Mutating a minibinder against ZapC

The target is the cell division protein ZapC from Vibrio vulnificus.

Target sequence: MLKPSDKWSWYFDKPSGRLMLDLGDRYLFQTNLSDKLLVDCAFSYNDFTVDDASAFQTFKECLSSLDLSEYRRDELTLYCVAAKRFHKPVQPKSWFFHSTGSDYQPSEGELVQLQNGLNQGLFIVLEAGDNASLVSCVELEGFMLSGSKSLSYGEAIKVMHDRMSTAARMNTLMPMALVG

Starting binder sequence: MLPKKVKVKLVPEVRRILREANIEVKDKEWLEVPRSQFKSAPNFSFFVFYLLAEGFEIELEFEEQ

In silico complex, binder last:
């Protein structure tokens, strides 16, 4: 079980073009965030802060309801912490997802469902805005956006709230409703 | 820099982790796992990190520059 440490730090690795987490003692974790996805401060050295450790604990607790091994949960949690802190502001890419036909306001750390004509899957909310949220794919097999594009486990995308529904609602015996 | 491979002692938990990662586990005491067997560098780097952080027995091999 991973425990964040005050020896941890973030840095940008020019050769790989990715944000790295330096864990101390030569232990390096390469995140899934490339330069095109990073805020300006990500290119400087950054301490792993108390806020990062708090986010780690919060996301890990939020992911506890998923049928994930501790290994996978810790991996996903680190992807979430990195994206929450360093993912740059982006426009929503909601056209990949079907509308639910309802009004919805998720909270950070909440599990939501997204769907399209190809599949449906669960995402965790990393940052909730007024009309859209940055979310991360929690499906080990990923999520197909289109015939030619997909999200991998832990990848983030910004999506309008009218595409989302709560994961708790999707676990009920309610009729399957299609929105389009 | 990331290592190009990790050699890990196969105990039950490591065998479980390798199966989750779709890496073939052989009947050996030690297994060499090249970075290329993982879908991505992030996945491999987390594998190495997790093994070290949890105290599993490993040896790392880096590329010579």
């Amino acid at each position: 079980m991973l425990k964040p440490s005050d020896k941890w730090s973030w840095y940008f690795d020019k050769p790989s073009g990715r944000l790295m987490l330096d864990l101390g003692d030569r232990y390096l974790f390469q995140t899934n965030l490339s330069d095109k996805l990073l805020v300006d401060c990500a290119f400087s050295y950054n301490d792993f802060t108390v806020d990062d450790a708090s986010a780690f604990q919060t996301f890990k607790e939020c992911l506890s309801s998923l049928d994930l091994s501790e290994y996978r949960r810790d991996e996903l949690t680190l992807y979430c912490v990195a994206a929450k802190r360093f993912h740059k502001p982006v426009q929503p890419k909601s056209w990949f997802f079907h509308s639910t036909g309802s009004d919805y306001q998720p909270s950070e750390g909440e599990l939501v469902q997204l769907q399209n004509g190809l599949n449906q899957g669960l995402f965790i909310v990393l940052e909730a805005g007024d009309n859209a949220s940055l979310v991360s794919c929690v499906e080990l097999e990923g999520f197909m956006l289109s015939g030619s594009k997909s999200l991998s486990y832990g990848e983030a995308i910004k999506v309008m709230h009218d595409r989302m529904s709560t994961a708790a609602r999707m676990n009920t015996l309610m009729p399957m409703a299609l929105v389009g | 820099m990331l290592p190009k491979k990790v050699k890990v002692k196969l105990v039950p938990e490591v065998r479980r982790i390798l199966r989750e990662a779709n890496i073939e586990v052989k009947d050996k005491e030690w297994l060499e796992v090249p970075r290329s067997q993982f879908k991505s560098a992030p996945n491999f780097s987390f594998f190495v990190f997790y093994l070290l952080a949890e105290g599993f027995e490993i040896e790392l091999e880096f590329e010579e520059q």

All structures and binding effects here are model predictions, so experiments might show something different.

What does R16K do in the binder's first helix?

Result: Computed binding goes up slightly, and this mutant becomes the working design. Neither side chain holds a steady contact with the target, so the contacts do not explain the gain.

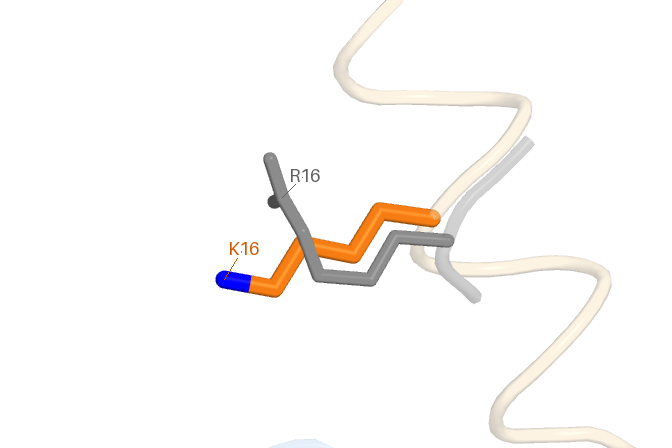
R16K, with the old binder overlaid on the new pose, the old side chain gray and the new orange; target residues, blue in close-ups, are too distant to appear here. Here and below, any dashes link polar atoms that lie close in one sampled model; the description keeps to bonds found in a majority of the models.

What about Y50W, in the second helix?

Result: The mutation is predicted to be damaging and is dropped. Tyrosine rests against target L2, Y71 and D74, while tryptophan keeps only Y71. Binder F49 also loses target W8, L21 and F29, suggesting that the larger ring fits poorly in this pose.

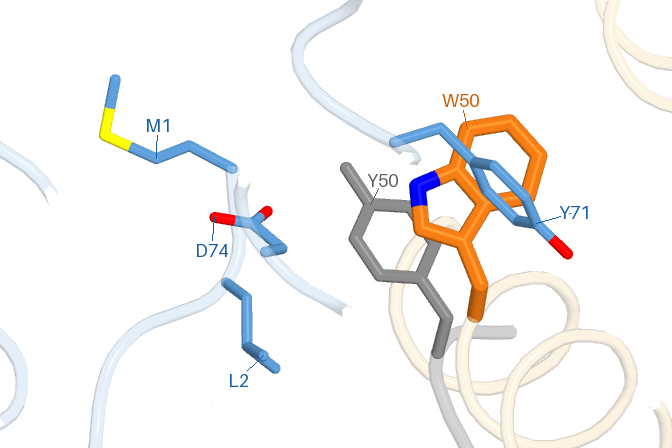
Y50W beside target M1, L2, Y71 and D74.

How does S45H, in the same helix, fare?

Result: It is predicted to be tolerated, but is not kept. Serine's hydrogen bond to the target Q30 backbone gives way to histidine lying against target Y27. The pose shifts, and a new salt bridge from binder K16 to target D67 may offset the loss.

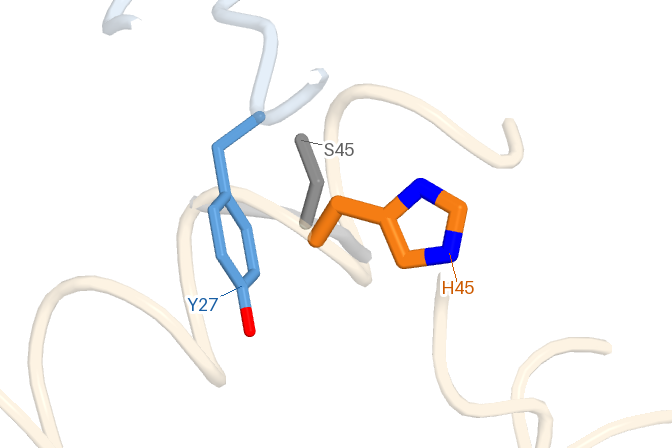
S45H near target Y27, with the old binder overlaid on the new pose.

What happens with P42I, early in the second helix?

Result: Predicted affinity falls, so proline stays. Isoleucine trades contact with target T31 for Q30, N32 and Y79, while binder S45 and F49 lose target F29 and L2, respectively. Proline often suits the start of a helix and may help seat this one.

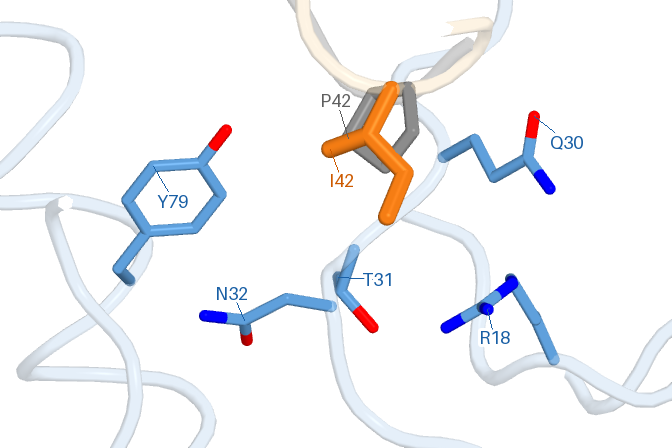
P42I among target R18, Q30, T31, N32 and Y79.

What does Y50Q do?

Result: Computed binding goes up, and the mutation joins the working design. Glutamine keeps tyrosine's contact with target Y71 and adds hydrogen bonds to target D74 and the E70 backbone. Its amide probably suits this polar patch, though the pose also shifts, bringing binder K16 into a salt bridge with target D67.

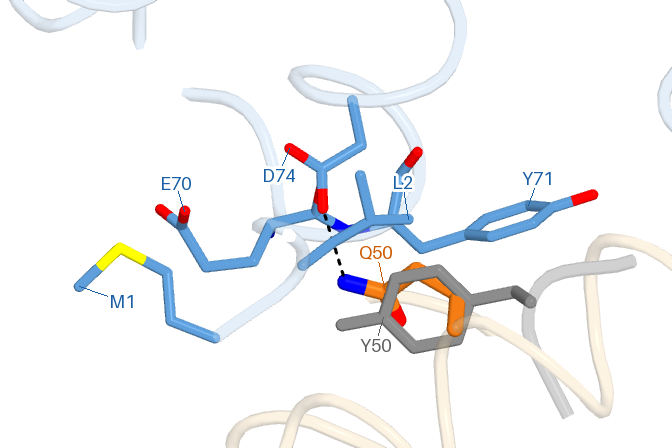
Y50Q with target M1, L2, E70, Y71 and D74.

And E54M, late in the second helix?

Result: The calculation disfavors it, and E54 stays. Methionine removes a negative charge near target E70 and D74, but gives up a hydrogen bond to the target L2 backbone. It settles against target E70 and Y71, where it may disturb binder Q50, whose bond to the E70 backbone disappears.

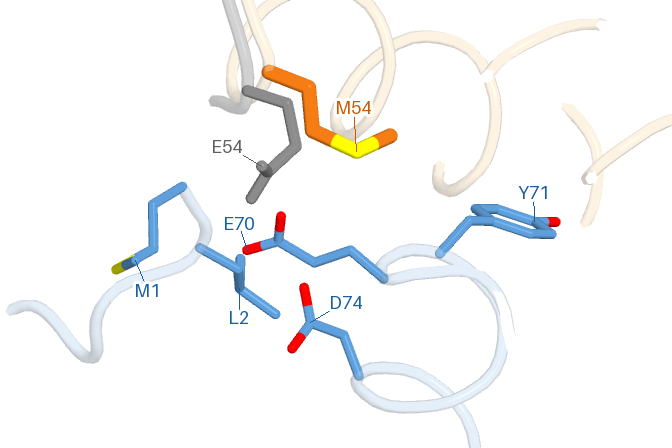
E54M with target M1, L2, E70, Y71 and D74.

How does the neighboring mutation A53E compare?

Result: It scores about level with the working design and is set aside. Both residues touch target L2 and form a hydrogen bond with target M1. That bond joins backbone to backbone, which may explain why the side chain matters little.

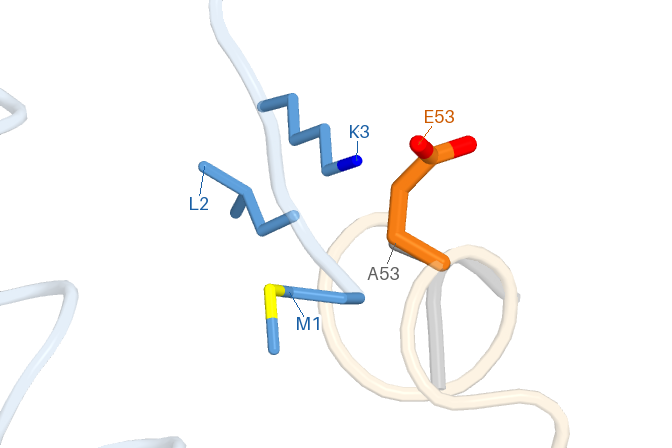
A53E beside target M1, L2 and K3.

What follows from A21L, in the first helix?

Result: It probably scores below the working design and is not kept. Like alanine, leucine only grazes target R72, so its extra bulk appears to buy nothing. Elsewhere, binder E54 loses its bond to the target L2 backbone.

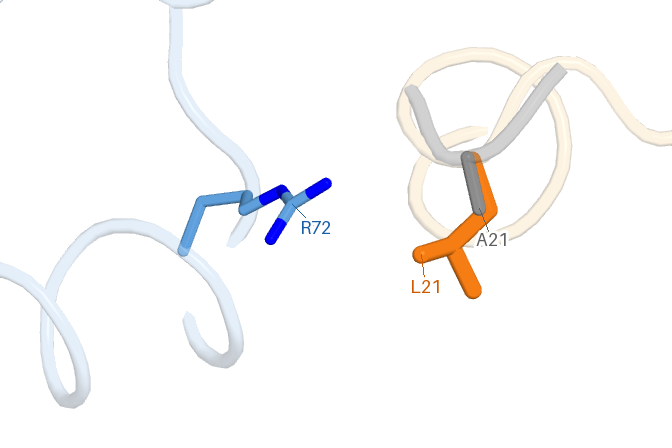
A21L near target R72.

What about E13T, earlier in that helix?

Result: Predicted affinity probably falls, so E13 stays. Glutamate lies against target S69 and hydrogen-bonds to the target E70 backbone. Threonine makes no lasting contact, presumably because it is too short to reach.

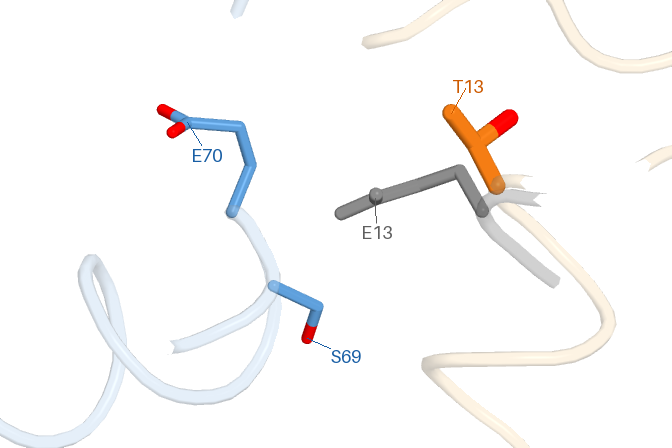
E13T near target S69 and E70.

What does F47L do in the second helix?

Result: Computed binding goes down, and F47 is retained. Both side chains meet target Y71, but a flat aromatic ring may fit that tyrosine better than branched leucine does. Binder K16 also loses packing against target D67 and L68, as does binder E20 against target L140.

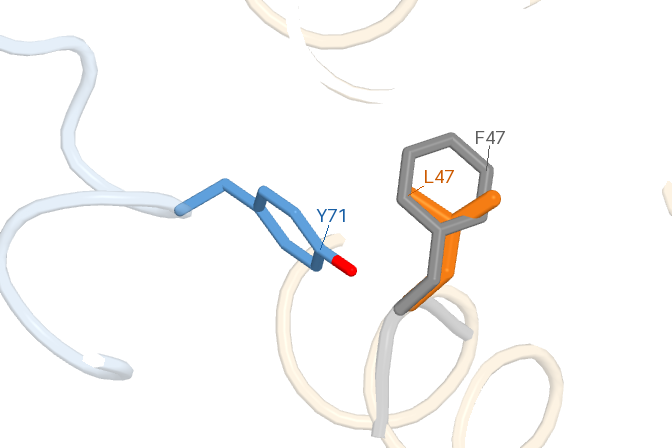
F47L beside target Y71.

How does E13L fare?

Result: It is predicted to be strongly damaging and is discarded. Like threonine, leucine loses target S69 and E70, and its side chain cannot hydrogen-bond at all. Binder Q50 and F46 also lose bonds to the backbones of target E70 and L28, respectively, which may account for the larger drop.

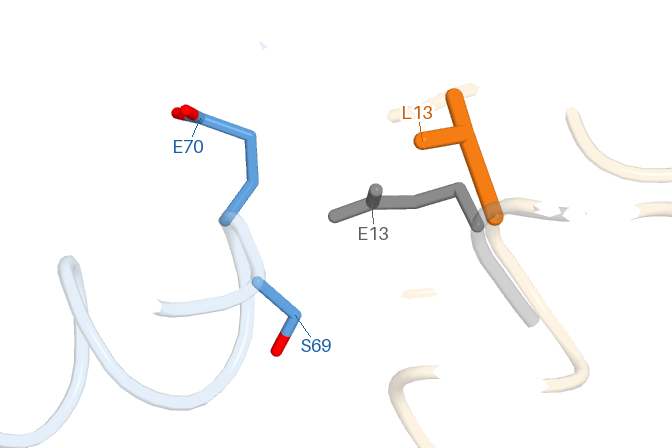
E13L near target S69 and E70.

What happens with M1E+I17R+F49E, spanning the binder's N-terminus and both helices?

Result: The mutant scores far below the working design and is rejected. It cannot be placed reliably on the target, so its contacts are unknown. Previously, binder M1 brushed target R26, I17 leaned on target Y71, and F49 sat among target L2, W8, L23 and Y27. Putting charges into those last two hydrophobic sites is a plausible cause, but no single mutation can be blamed.

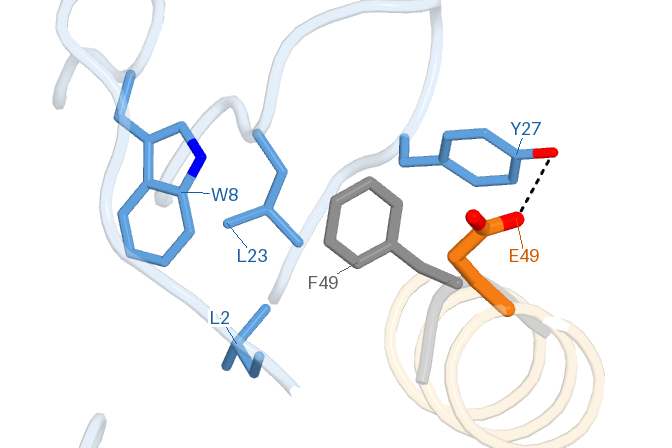
F49E with target L2, W8, L23 and Y27.

What about S40T+Q50W+F62Y, which alters two loop positions and the second helix?

Result: Predicted affinity rises, and all three mutations enter the working design. Tryptophan keeps glutamine's hydrogen bond to target D74 while spreading across target L2, E70, Y71 and D74. Binder position 40 still only skims target Q30, and position 62 still has no stable contact.

The broader packing could explain the gain, but the mutations are not tested separately. Tryptophan was disfavored here earlier, in a different background where it made no bond to target D74.

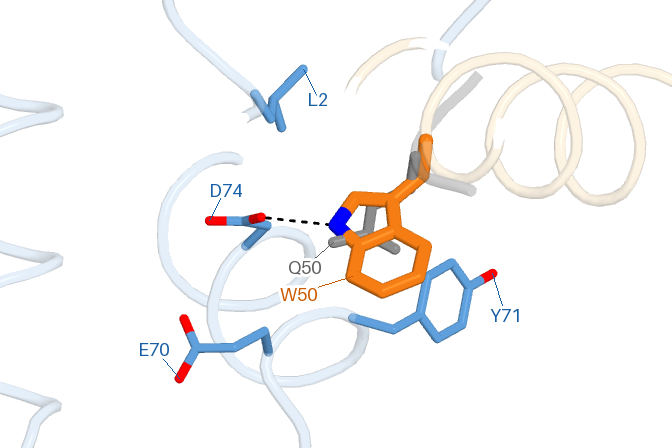
Q50W with target L2, E70, Y71 and D74.

What does F49Y do in the second helix?

Result: Computed binding is about unchanged, and F49 stays. Tyrosine keeps the contacts with target L2, W8, L23 and Y27 and adds a hydrogen bond to W8. That bond may merely repay the cost of taking a hydroxyl out of water.

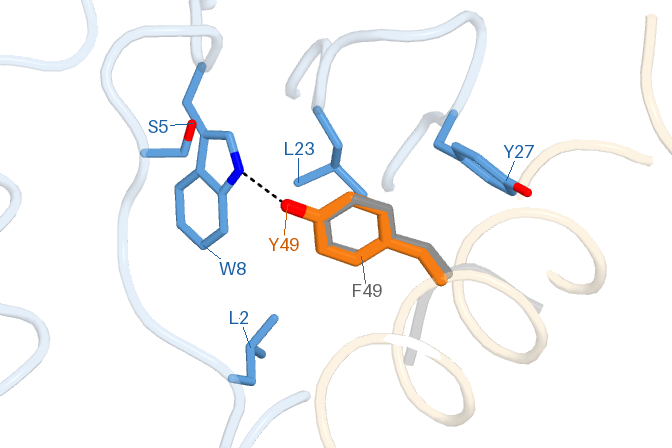
F49Y among target L2, S5, W8, L23 and Y27.

How does W50K compare?

Result: It is predicted to be tolerated, though W50 is retained. Lysine gives up much of the ring's packing but keeps target Y71 and forms a salt bridge with target D74. The pose shifts, and binder K16 switches its salt bridge from target D67 to E70. Charge pairing may make up for the lost surface.

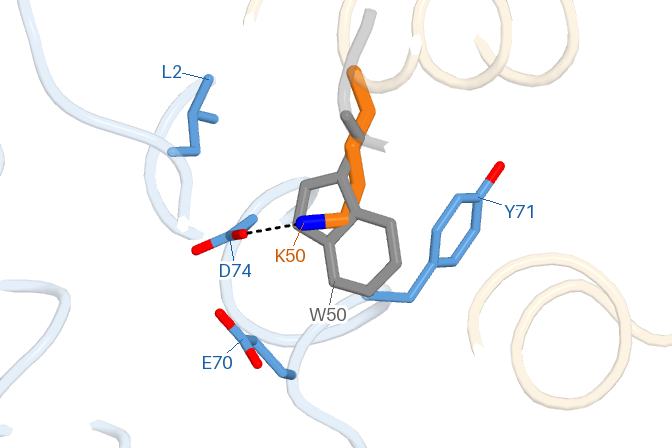
W50K with target L2, E70, Y71 and D74.

What follows from F38L+F49Y+A53Q, in a loop and the second helix?

Result: The calculation disfavors the combination, and none of it is kept. Binder position 38 loses a faint contact with target Y71, Y49 again bonds to target W8, and Q53 preserves alanine's contacts. F49Y alone was neutral, as was another mutation at 53, so suspicion falls on F38L or a combined effect, but neither is established.

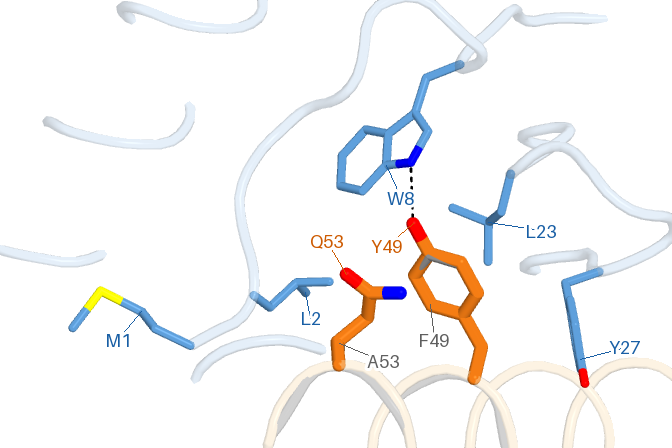
F49Y+A53Q with target M1, L2, W8, L23 and Y27.

And what does E54V do?

Result: Predicted affinity holds about steady, and the working design is unchanged. Valine loses the bond to the target L2 backbone and hardly reaches target M1 and L2, but removes a negative charge near target D74. These effects may cancel. Glutamate thus seems dispensable here, although methionine was disfavored in an earlier background.

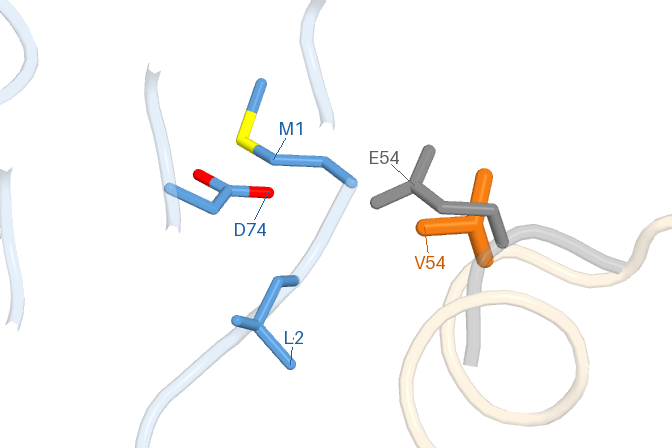
E54V near target M1, L2 and D74.

Which design comes out best overall?

It carries R16K+S40T+Y50W+F62Y relative to the start. It scores far above the starting design, and its interface is predicted with confidence.

Final binder sequence: MLPKKVKVKLVPEVRKILREANIEVKDKEWLEVPRSQFKTAPNFSFFVFWLLAEGFEIELEYEEQ

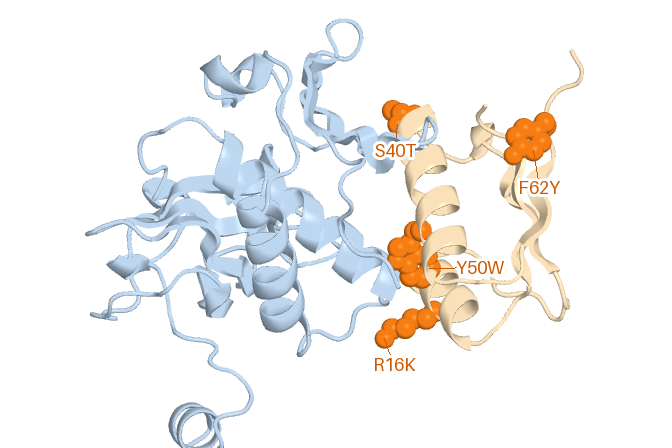
The whole final complex, with the target pale blue, the binder pale orange and side chains that differ from the start as orange spheres.

What does ZapC want from a binder?

The predictions favor a hydrophobic, largely aromatic core. Binder F46 lies against target L2, F29, Y71, E75 and L78, while binder I17 and F47 meet target Y71, with phenylalanine preferred to leucine at 47. Binder position 49 takes phenylalanine or tyrosine against target L2, W8, L23 and Y27. At binder position 50, the favored side chains both touch target Y71 and bond to D74, as glutamine, lysine and a suitably seated tryptophan do.

Around that core, the predictions favor glutamate at binder position 13, reaching the target E70 backbone, and proline at 42. Binder K16 and E20 add polar links to target D67 and S69, and binder positions 45, 53 and 54 allow some variation. The calculations argue against threonine or leucine at 13, isoleucine at 42, methionine at 54, probably leucine at 21, and the combination that puts charges at 1, 17 and 49.